# Recognition of the methylase YitW by a helical minibinder

The starting design is a 78-residue minibinder that rests its first and third helices against a surface made largely of loops. Its target is the N-6 adenine-specific DNA methylase YitW from Fructobacillus, or possibly one domain of it.

Target sequence: MANQKEMQKKITTSLSRVIDPELKIDIVNLGLINQVTVQGNRAIVDLTLTTLGCPLTKILENDIRNQLLSLSEIQEVEVVLTWEPAWNRGRLSPYARIALGL

Starting design: SRMAMIPLILKILYNRRLIKNHPELVSERDADDIFNGVEAEFDRIMAVADEKDPYGGMLYLQFLRLKMVYKRHKATFQ

Predicted starting complex, target first:
């Protein structure tokens, strides 16, 4: 089993490859991930709800699943959609703010 | 207020989907009118919004998504 710290780093790197198709910025820099829990070979990703309708959410869920399943240490991925904690603009990274012209 | 945020979020979702999926139905002037109208409503609502309101965060992000879709659509006429 990989070290918990090393596994969290691998997961964060993989999630940085998941791009919001409209903002063209990865979901880590957008602050869309509330937390990730790893239990053995299972990853549970807590994704913040940011819309009232879900075509974009479904796209991101599928991409999250595909990215994390590409890690040899991960065999199962569960994506949980939550309203809390609520997303706010303070969750944008400095990189995301610059990229969005904010 | 929340009463104004939800209708604007829905308006943004509708227009973003329209511009993205049916660009042939949205002239440059239509796109400008849509975006400028939404921006004006957004500015009014966010000027008095509680920063911690979860619908405020959702509205902010949806507005940014509409802005990016609008900019890309606008570029097709340049």
């Amino acid at each position: 089993m990989a070290n918990q710290k090393e596994m969290q780093k691998k997961i964060t790197t993989s999630l940085s490859r998941v791009i919001d198709p409209e903002l063209k910025i990865d979901i880590v820099n957008l602050g869309l991930i509330n937390q990730v829990t790893v239990q053995g070979n299972r990853a549970i990703v807590d994704l913040t709800l940011t819309t009232l309708g879900c075509p974009l959410t479904k796209i991101l869920e599928n991409d999250i699943r595909n990215q994390l399943l590409s890690l040899s240490e991960i065999q199962e991925v569960e994506v949980v959609l939550t309203w809390e904690p609520a997303w706010n603009r303070g969750r944008l990274s400095p990189y995301a703010r610059i990229a969005l012209g904010l | 207020s929340r009463m104004a945020m939800i209708p604007l979020i829905l308006k943004i979702l509708y227009n973003r989907r329209l511009i993205k999926n049916h660009p042939e139905l949205v002239s440059e002037r239509d796109a400008d009118d849509i975006f400028n109208g939404v921006e004006a409503e957004f500015d009014r609502i966010m000027a008095v919004a509680d920063e911690k309101d979860p619908y405020g965060g959702m509205l902010y992000l949806q507005f940014l998504r509409l802005k990016m879709v609008y900019k890309r659509h606008k570029a097709t006429f340049q």

From binder helix 1, I9 meets target L52, while R16 and K20 form salt bridges with target E22. Along helix 3, Y55, M58, Y60 and L61 cover a patch that includes target T50, W83 and W87, and Q62 hydrogen-bonds to target T50 and T51. Farther on, binder L64 and M68 lie against target leucines, R65 pairs with target D20, and R72 reaches the backbone of target E22.

All structures and mutation effects described here are computed predictions, not measurements. Each variant is built on the best design so far, called the reference, and compared with it.

## 1. R29K and Y60F

Next to the starting design, the variant with R29K and Y60F is predicted to bind about equally well, and neither mutation is kept. Binder position 29, on helix 2, makes no lasting contact with the target. At position 60, phenylalanine meets target W87, R89 and L102 just as tyrosine does, suggesting that the hydroxyl is dispensable.

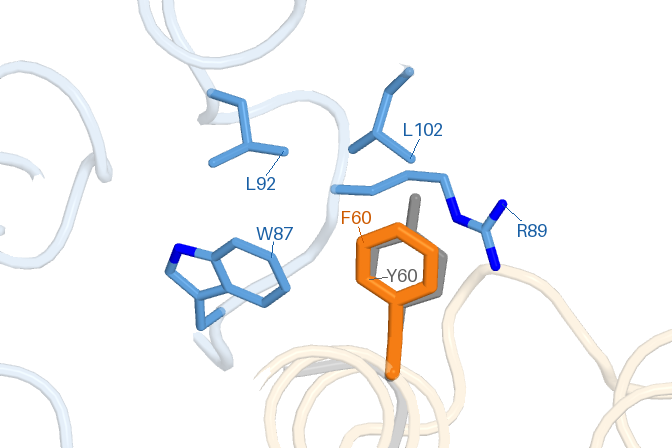
Y60F beside target W87, R89 and L102, with the old side chain gray, the new one orange and target residues blue. In every panel, a dashed line is a polar contact in that particular model; a bond that most other predictions lack is treated as absent in the text.

## 2. R17Q and K52E

The expectation is that R17Q with K52E strengthens binding, and this variant becomes the reference. Neither original residue engages the target steadily. The binder's new Q17 grazes target E22, and its K20 settles against the same glutamate, while its E52, in a loop, finds no partner. Both mutations make the binder less positive, but the contacts neither explain the gain clearly nor assign it to either one.

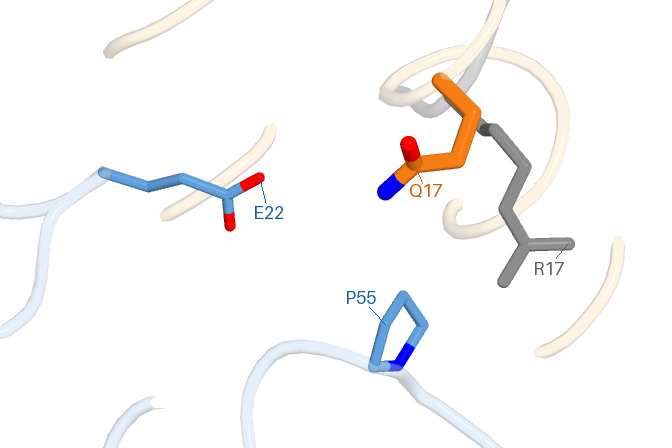
R17Q with target E22 and P55.

## 3. I6K

Following I6K, the binder is predicted to hold the target about as strongly as before, so I6 stays. Lysine lies more fully against target L52 than isoleucine does. Binder L10 also gains contact with that leucine while binder M58 loses it, so the changes may cancel.

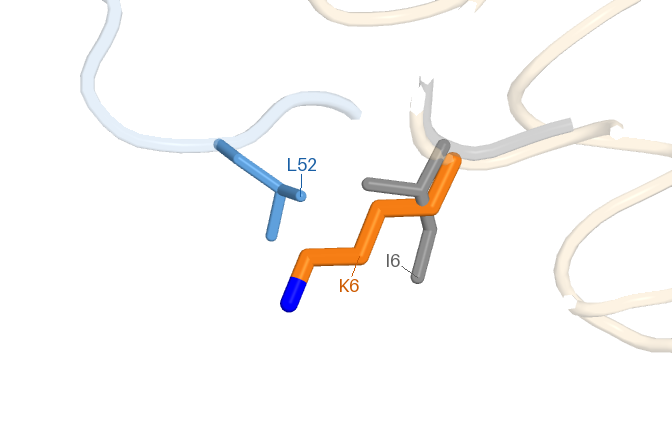
I6K beside target L52.

## 4. L61F

Per the model, L61F probably does little to affinity, and the reference stands. Leucine sits among target L23, T50 and W87; phenylalanine keeps these neighbors and adds target L32. This mostly nonpolar site seems to accept a ring without rewarding it, perhaps because other packing is lost, including that of binder M58 against target T51.

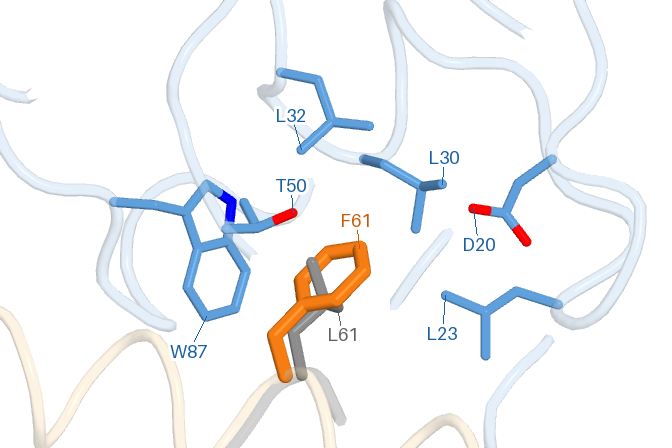
L61F among target L23, L32, T50 and W87.

## 5. Y55F

The likely effect of Y55F is that modelled binding gets neither stronger nor weaker, and tyrosine is retained. The original ring touches target L52 and W83, whereas phenylalanine keeps only L52. Binder P54 also parts from target W83, so these particular contacts with the tryptophan appear to count for little.

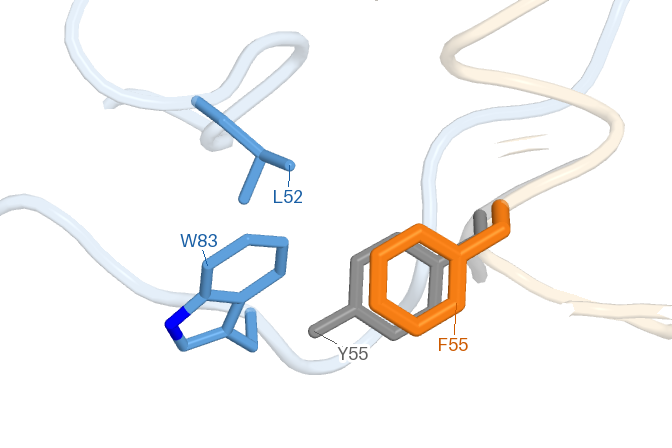
Y55F with target L52 and W83.

## 6. R65K

R65K yields a binder predicted to be roughly equivalent to the reference, which keeps its arginine. Lysine preserves the salt bridges to target D20 and E22 and the contact with target L23, though it no longer reaches target L56. Either long, positive side chain seems to suit this acidic loop.

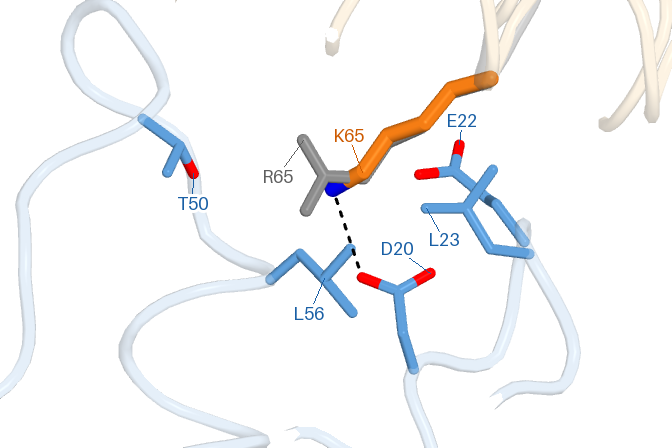
R65K near target D20, E22, L23 and L56.

## 7. L64W

Compared with the reference, the L64W variant is predicted to bind far worse and is dropped. Leucine rests against target L102, but tryptophan lies against target L100 instead. Binder Y60 picks up target L102, and binder R72 comes near the like charge of target K24. The bulky indole plausibly fits poorly among these leucines and disturbs the seating of the helix.

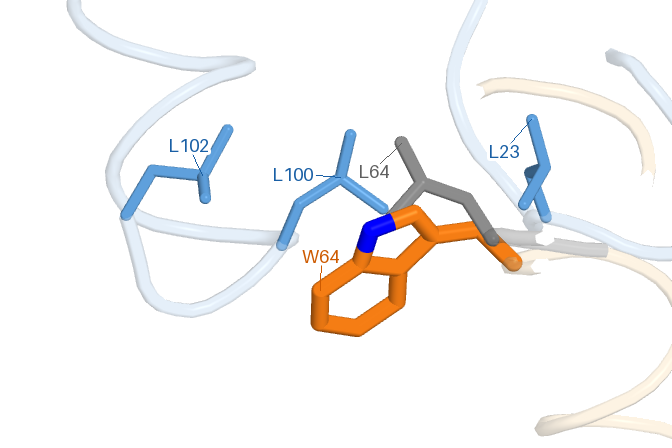
L64W among target L23, L100 and L102.

## 8. Y60Q and R72M

The prediction is that Y60Q with R72M greatly weakens binding, so neither is adopted. Glutamine still touches target W87 but trades the ring's packing against target R89 for a hydrogen bond to that residue's backbone. Methionine loses both the arginine's bond to the backbone of target E22 and its contact with target K24. Either change, or both, could be responsible.

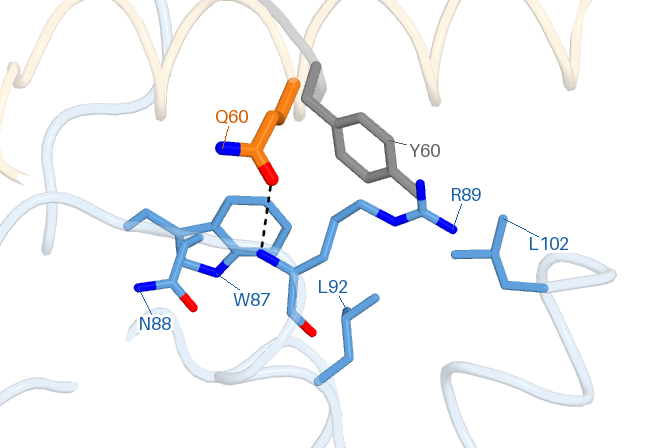
Y60Q beside target W87, N88 and R89.

## 9. Q62K

With Q62K, the binder is expected to bind more weakly, and the reference is unchanged. Glutamine hydrogen-bonds to the backbone of target T50 and to target T51, whereas lysine only skims the loop from T50 to G53. Binder M58 also loses its hold on target T51 and L52. This uncharged loop probably prefers a well-placed amide to a flexible positive charge.

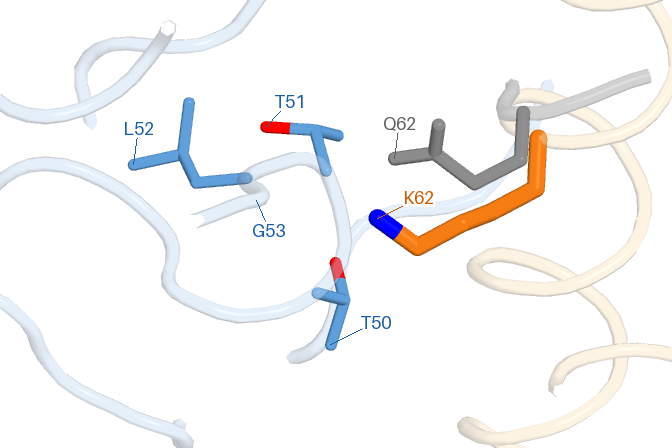
Q62K along target T50, T51, L52 and G53.

## 10. I6R

According to the model, I6R probably leaves affinity about where it is, and it is not carried forward. Arginine, like isoleucine, only brushes target L52. Together with the lysine variant, this suggests that binder position 6 is a tolerant site at the rim of the interface.

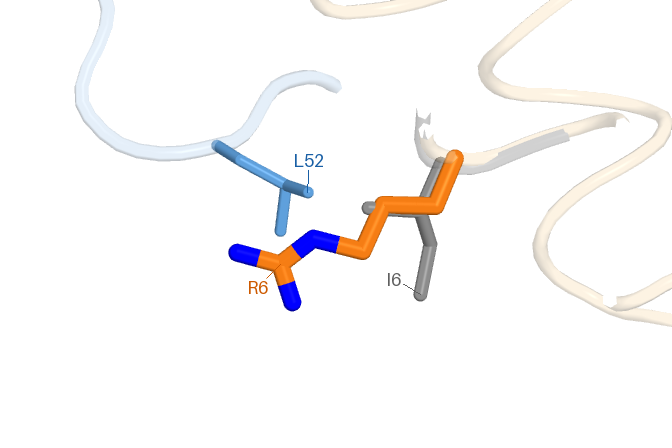
I6R next to target L52.

## 11. Y60E and R65L

The computed effect of Y60E with R65L is much weaker binding, and the pair is discarded. In the reference, Y60 lies against target W87 and R89, and R65 bridges to target D20 and E22. The variant cannot be placed reliably on the target, so its contacts are unknown. Losing an aromatic face and a complementary charge is a plausible cause, but their shares cannot be separated.

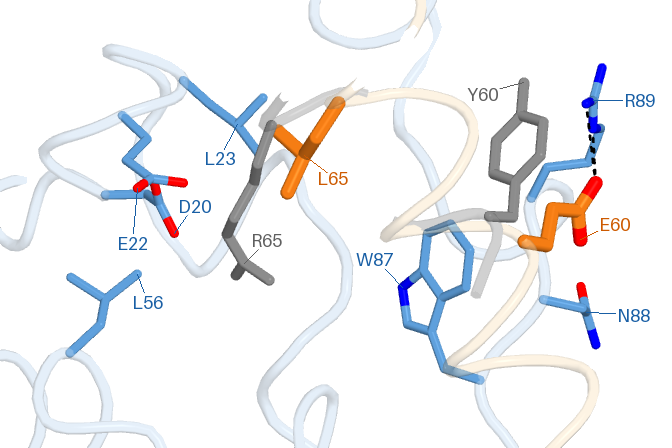
Y60E and R65L with target D20, E22, W87 and R89.

## 12. L61R

L61R yields a far looser binder in the prediction, so leucine remains. The model finds no dependable arrangement of this complex. Since leucine and phenylalanine both suit the site formed by target L23, T50 and W87, the likely difficulty is burying a charged group in largely nonpolar surroundings.

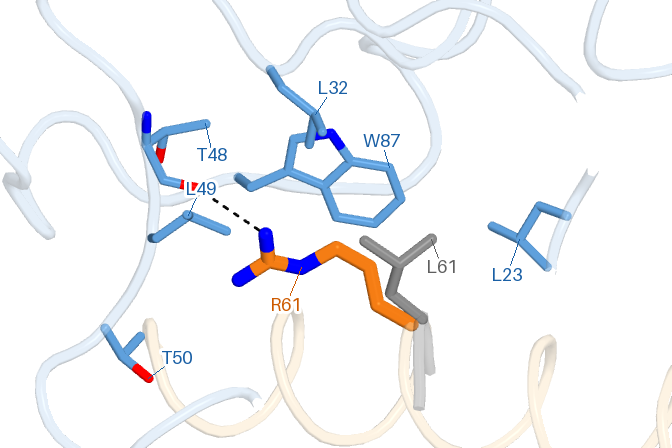
L61R with target L23, L32, T50 and W87.

## 13. Q62N

Next to the reference, the Q62N variant is predicted to bind better, and it takes over as the reference. Asparagine, shorter by one methylene, keeps the hydrogen bond to the backbone of target T50 but lets go of target T51. Meanwhile binder R65 gains a hydrogen bond to target T50, and binder L10 meets target L52. The smaller amide may preserve the more useful bond while letting its neighbors settle against the loop.

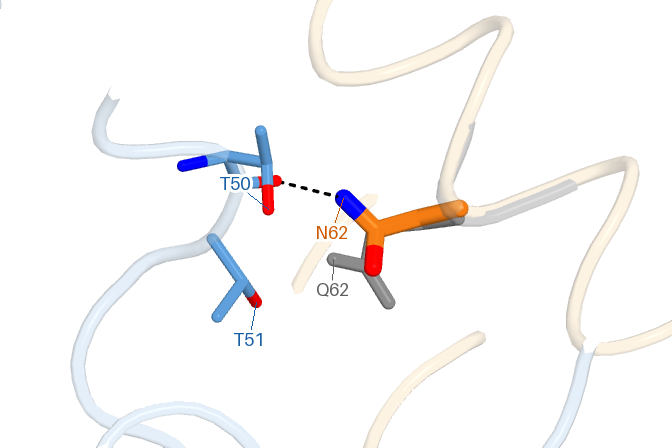
Q62N beside target T50 and T51.

## 14. L64K and M68R

L64K and M68R together are expected to weaken binding sharply, and both are set aside. The original residues make nonpolar contacts with target L102 and L100, respectively. Lysine shifts to target L100 and bonds to its backbone, while arginine bonds to the backbones of target L23 and A99. Binder R65 also loses its bond to target T50. The new hydrogen bonds probably fail to repay the cost of stripping water from charged groups, though neither mutation is isolated.

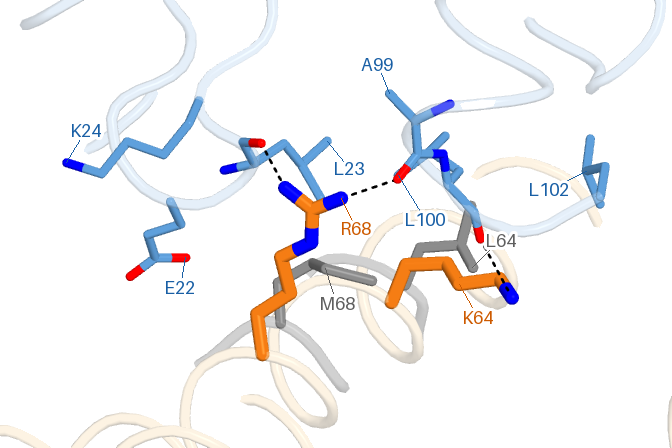
L64K and M68R near target L23, A99, L100 and L102.

## 15. L64I

Following L64I, the modelled binder holds the target more weakly, so L64 stays. Isoleucine touches target L23 and L100 in place of L102. Size and hydrophobicity hardly change, which points to side-chain shape. Every replacement tried at binder position 64 gives up target L102 and fares worse, suggesting that this particular fit matters.

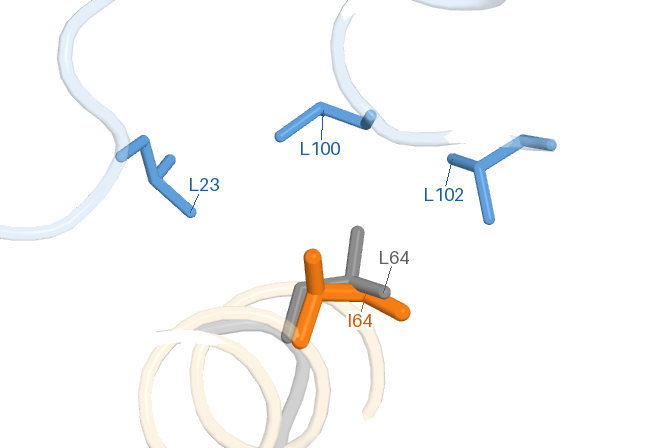
L64I among target L23, L100 and L102.

## 16. L13E

Per the model, L13E probably boosts affinity, and it is carried into the reference. Leucine touches only target C54. Glutamate lies along target T51, L52 and C54 and hydrogen-bonds to the backbone of L52, G53 and C54. Binder R65 gains a bond to the backbone of target T50 while losing its salt bridge with target E22. A polar tip appears to satisfy loop backbone groups that leucine cannot.

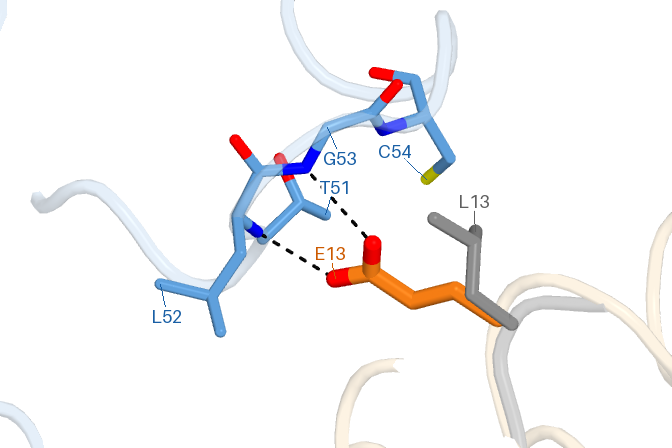
L13E along target T51, L52, G53 and C54.

## 17. E13Q

The predicted effect of E13Q is that binding stays about the same, and glutamate is retained. Glutamine keeps the bond to the backbone of target L52 and the contact with target C54, but loses the other backbone bonds. The advantage over leucine therefore seems to require neither a negative charge nor the full hydrogen-bond network.

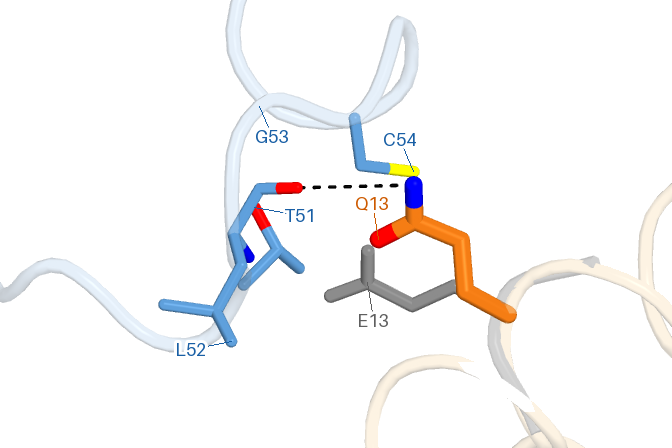
E13Q beside target T51, L52, G53 and C54.

## 18. M58W

M58W, applied to the reference, yields a much looser binder by computation and is not kept. Methionine fits among target T50, T51, L52 and W83. Tryptophan gives up T51 and reaches target L49, bonding to its backbone. Binder E13 gains a bond to target T51 but loses its packing there and its hold on target L52, including the backbone bond. The rigid ring may disrupt the fit between this loop and helix 1.

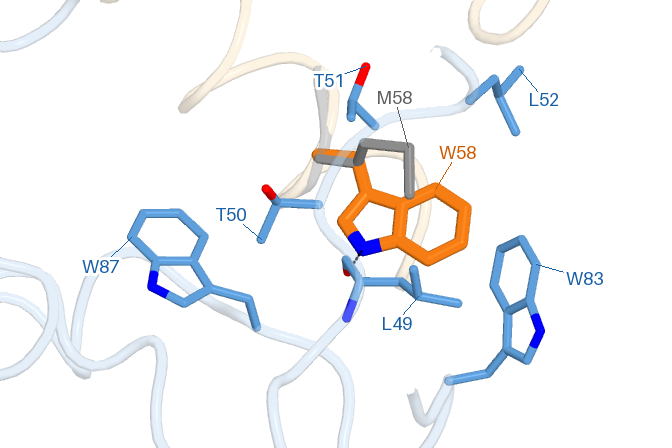
M58W among target L49, T50, T51, L52 and W83.

## 19. N62Y and R65L

Against the reference, the variant with N62Y and R65L is predicted to bind far worse and is rejected. Tyrosine touches target T51 and bonds to the backbone of target L52 instead of T50. Leucine stays beside target E22 and L23 but cannot reproduce arginine's salt bridge to target D20 or its bonds to T50. Binder I9 and L10 also lose target L52. Added bulk, lost charge or both may account for the decline.

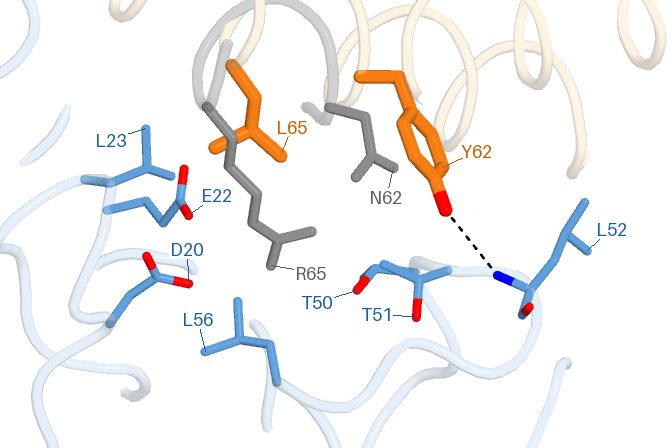
N62Y and R65L with target D20, E22, T50, T51 and L52.

## The final design and what the target favors

The best design carries L13E, R17Q, K52E and Q62N. It is predicted to bind far better than the starting design, and its interface is modelled with confidence.

Final design: SRMAMIPLILKIEYNRQLIKNHPELVSERDADDIFNGVEAEFDRIMAVADEEDPYGGMLYLNFLRLKMVYKRHKATFQ

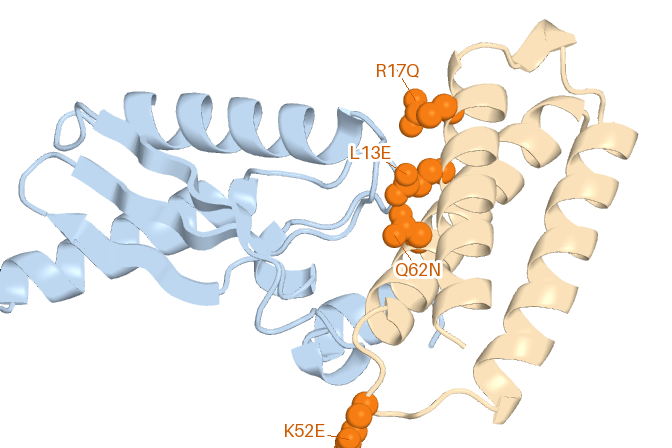
The whole final complex, with the target pale blue, the binder pale orange and side chains that differ from the start as orange spheres.

At the target loop from T50 to C54, the predictions favor polar side chains that reach the backbone: glutamate or glutamine at binder position 13, and an amide at 62, preferably asparagine. Opposite target D20 and E22, they favor arginine or lysine at binder position 65.

Around these polar contacts, they favor nonpolar residues of fitting shape: methionine at binder position 58, leucine or phenylalanine at 61, and leucine at 64, facing target L102. An aromatic ring at binder position 60, methionine at 68 and arginine at 72 also seem worth keeping, although that evidence comes only from paired mutations. Binder positions 6, 29 and 55 tolerate the changes tried.

The predictions argue against tryptophan at binder positions 58 and 64, positive charge at 61 and 62, and even isoleucine at 64. They do not reliably reward a new contact or hydrogen bond when it displaces an existing fit.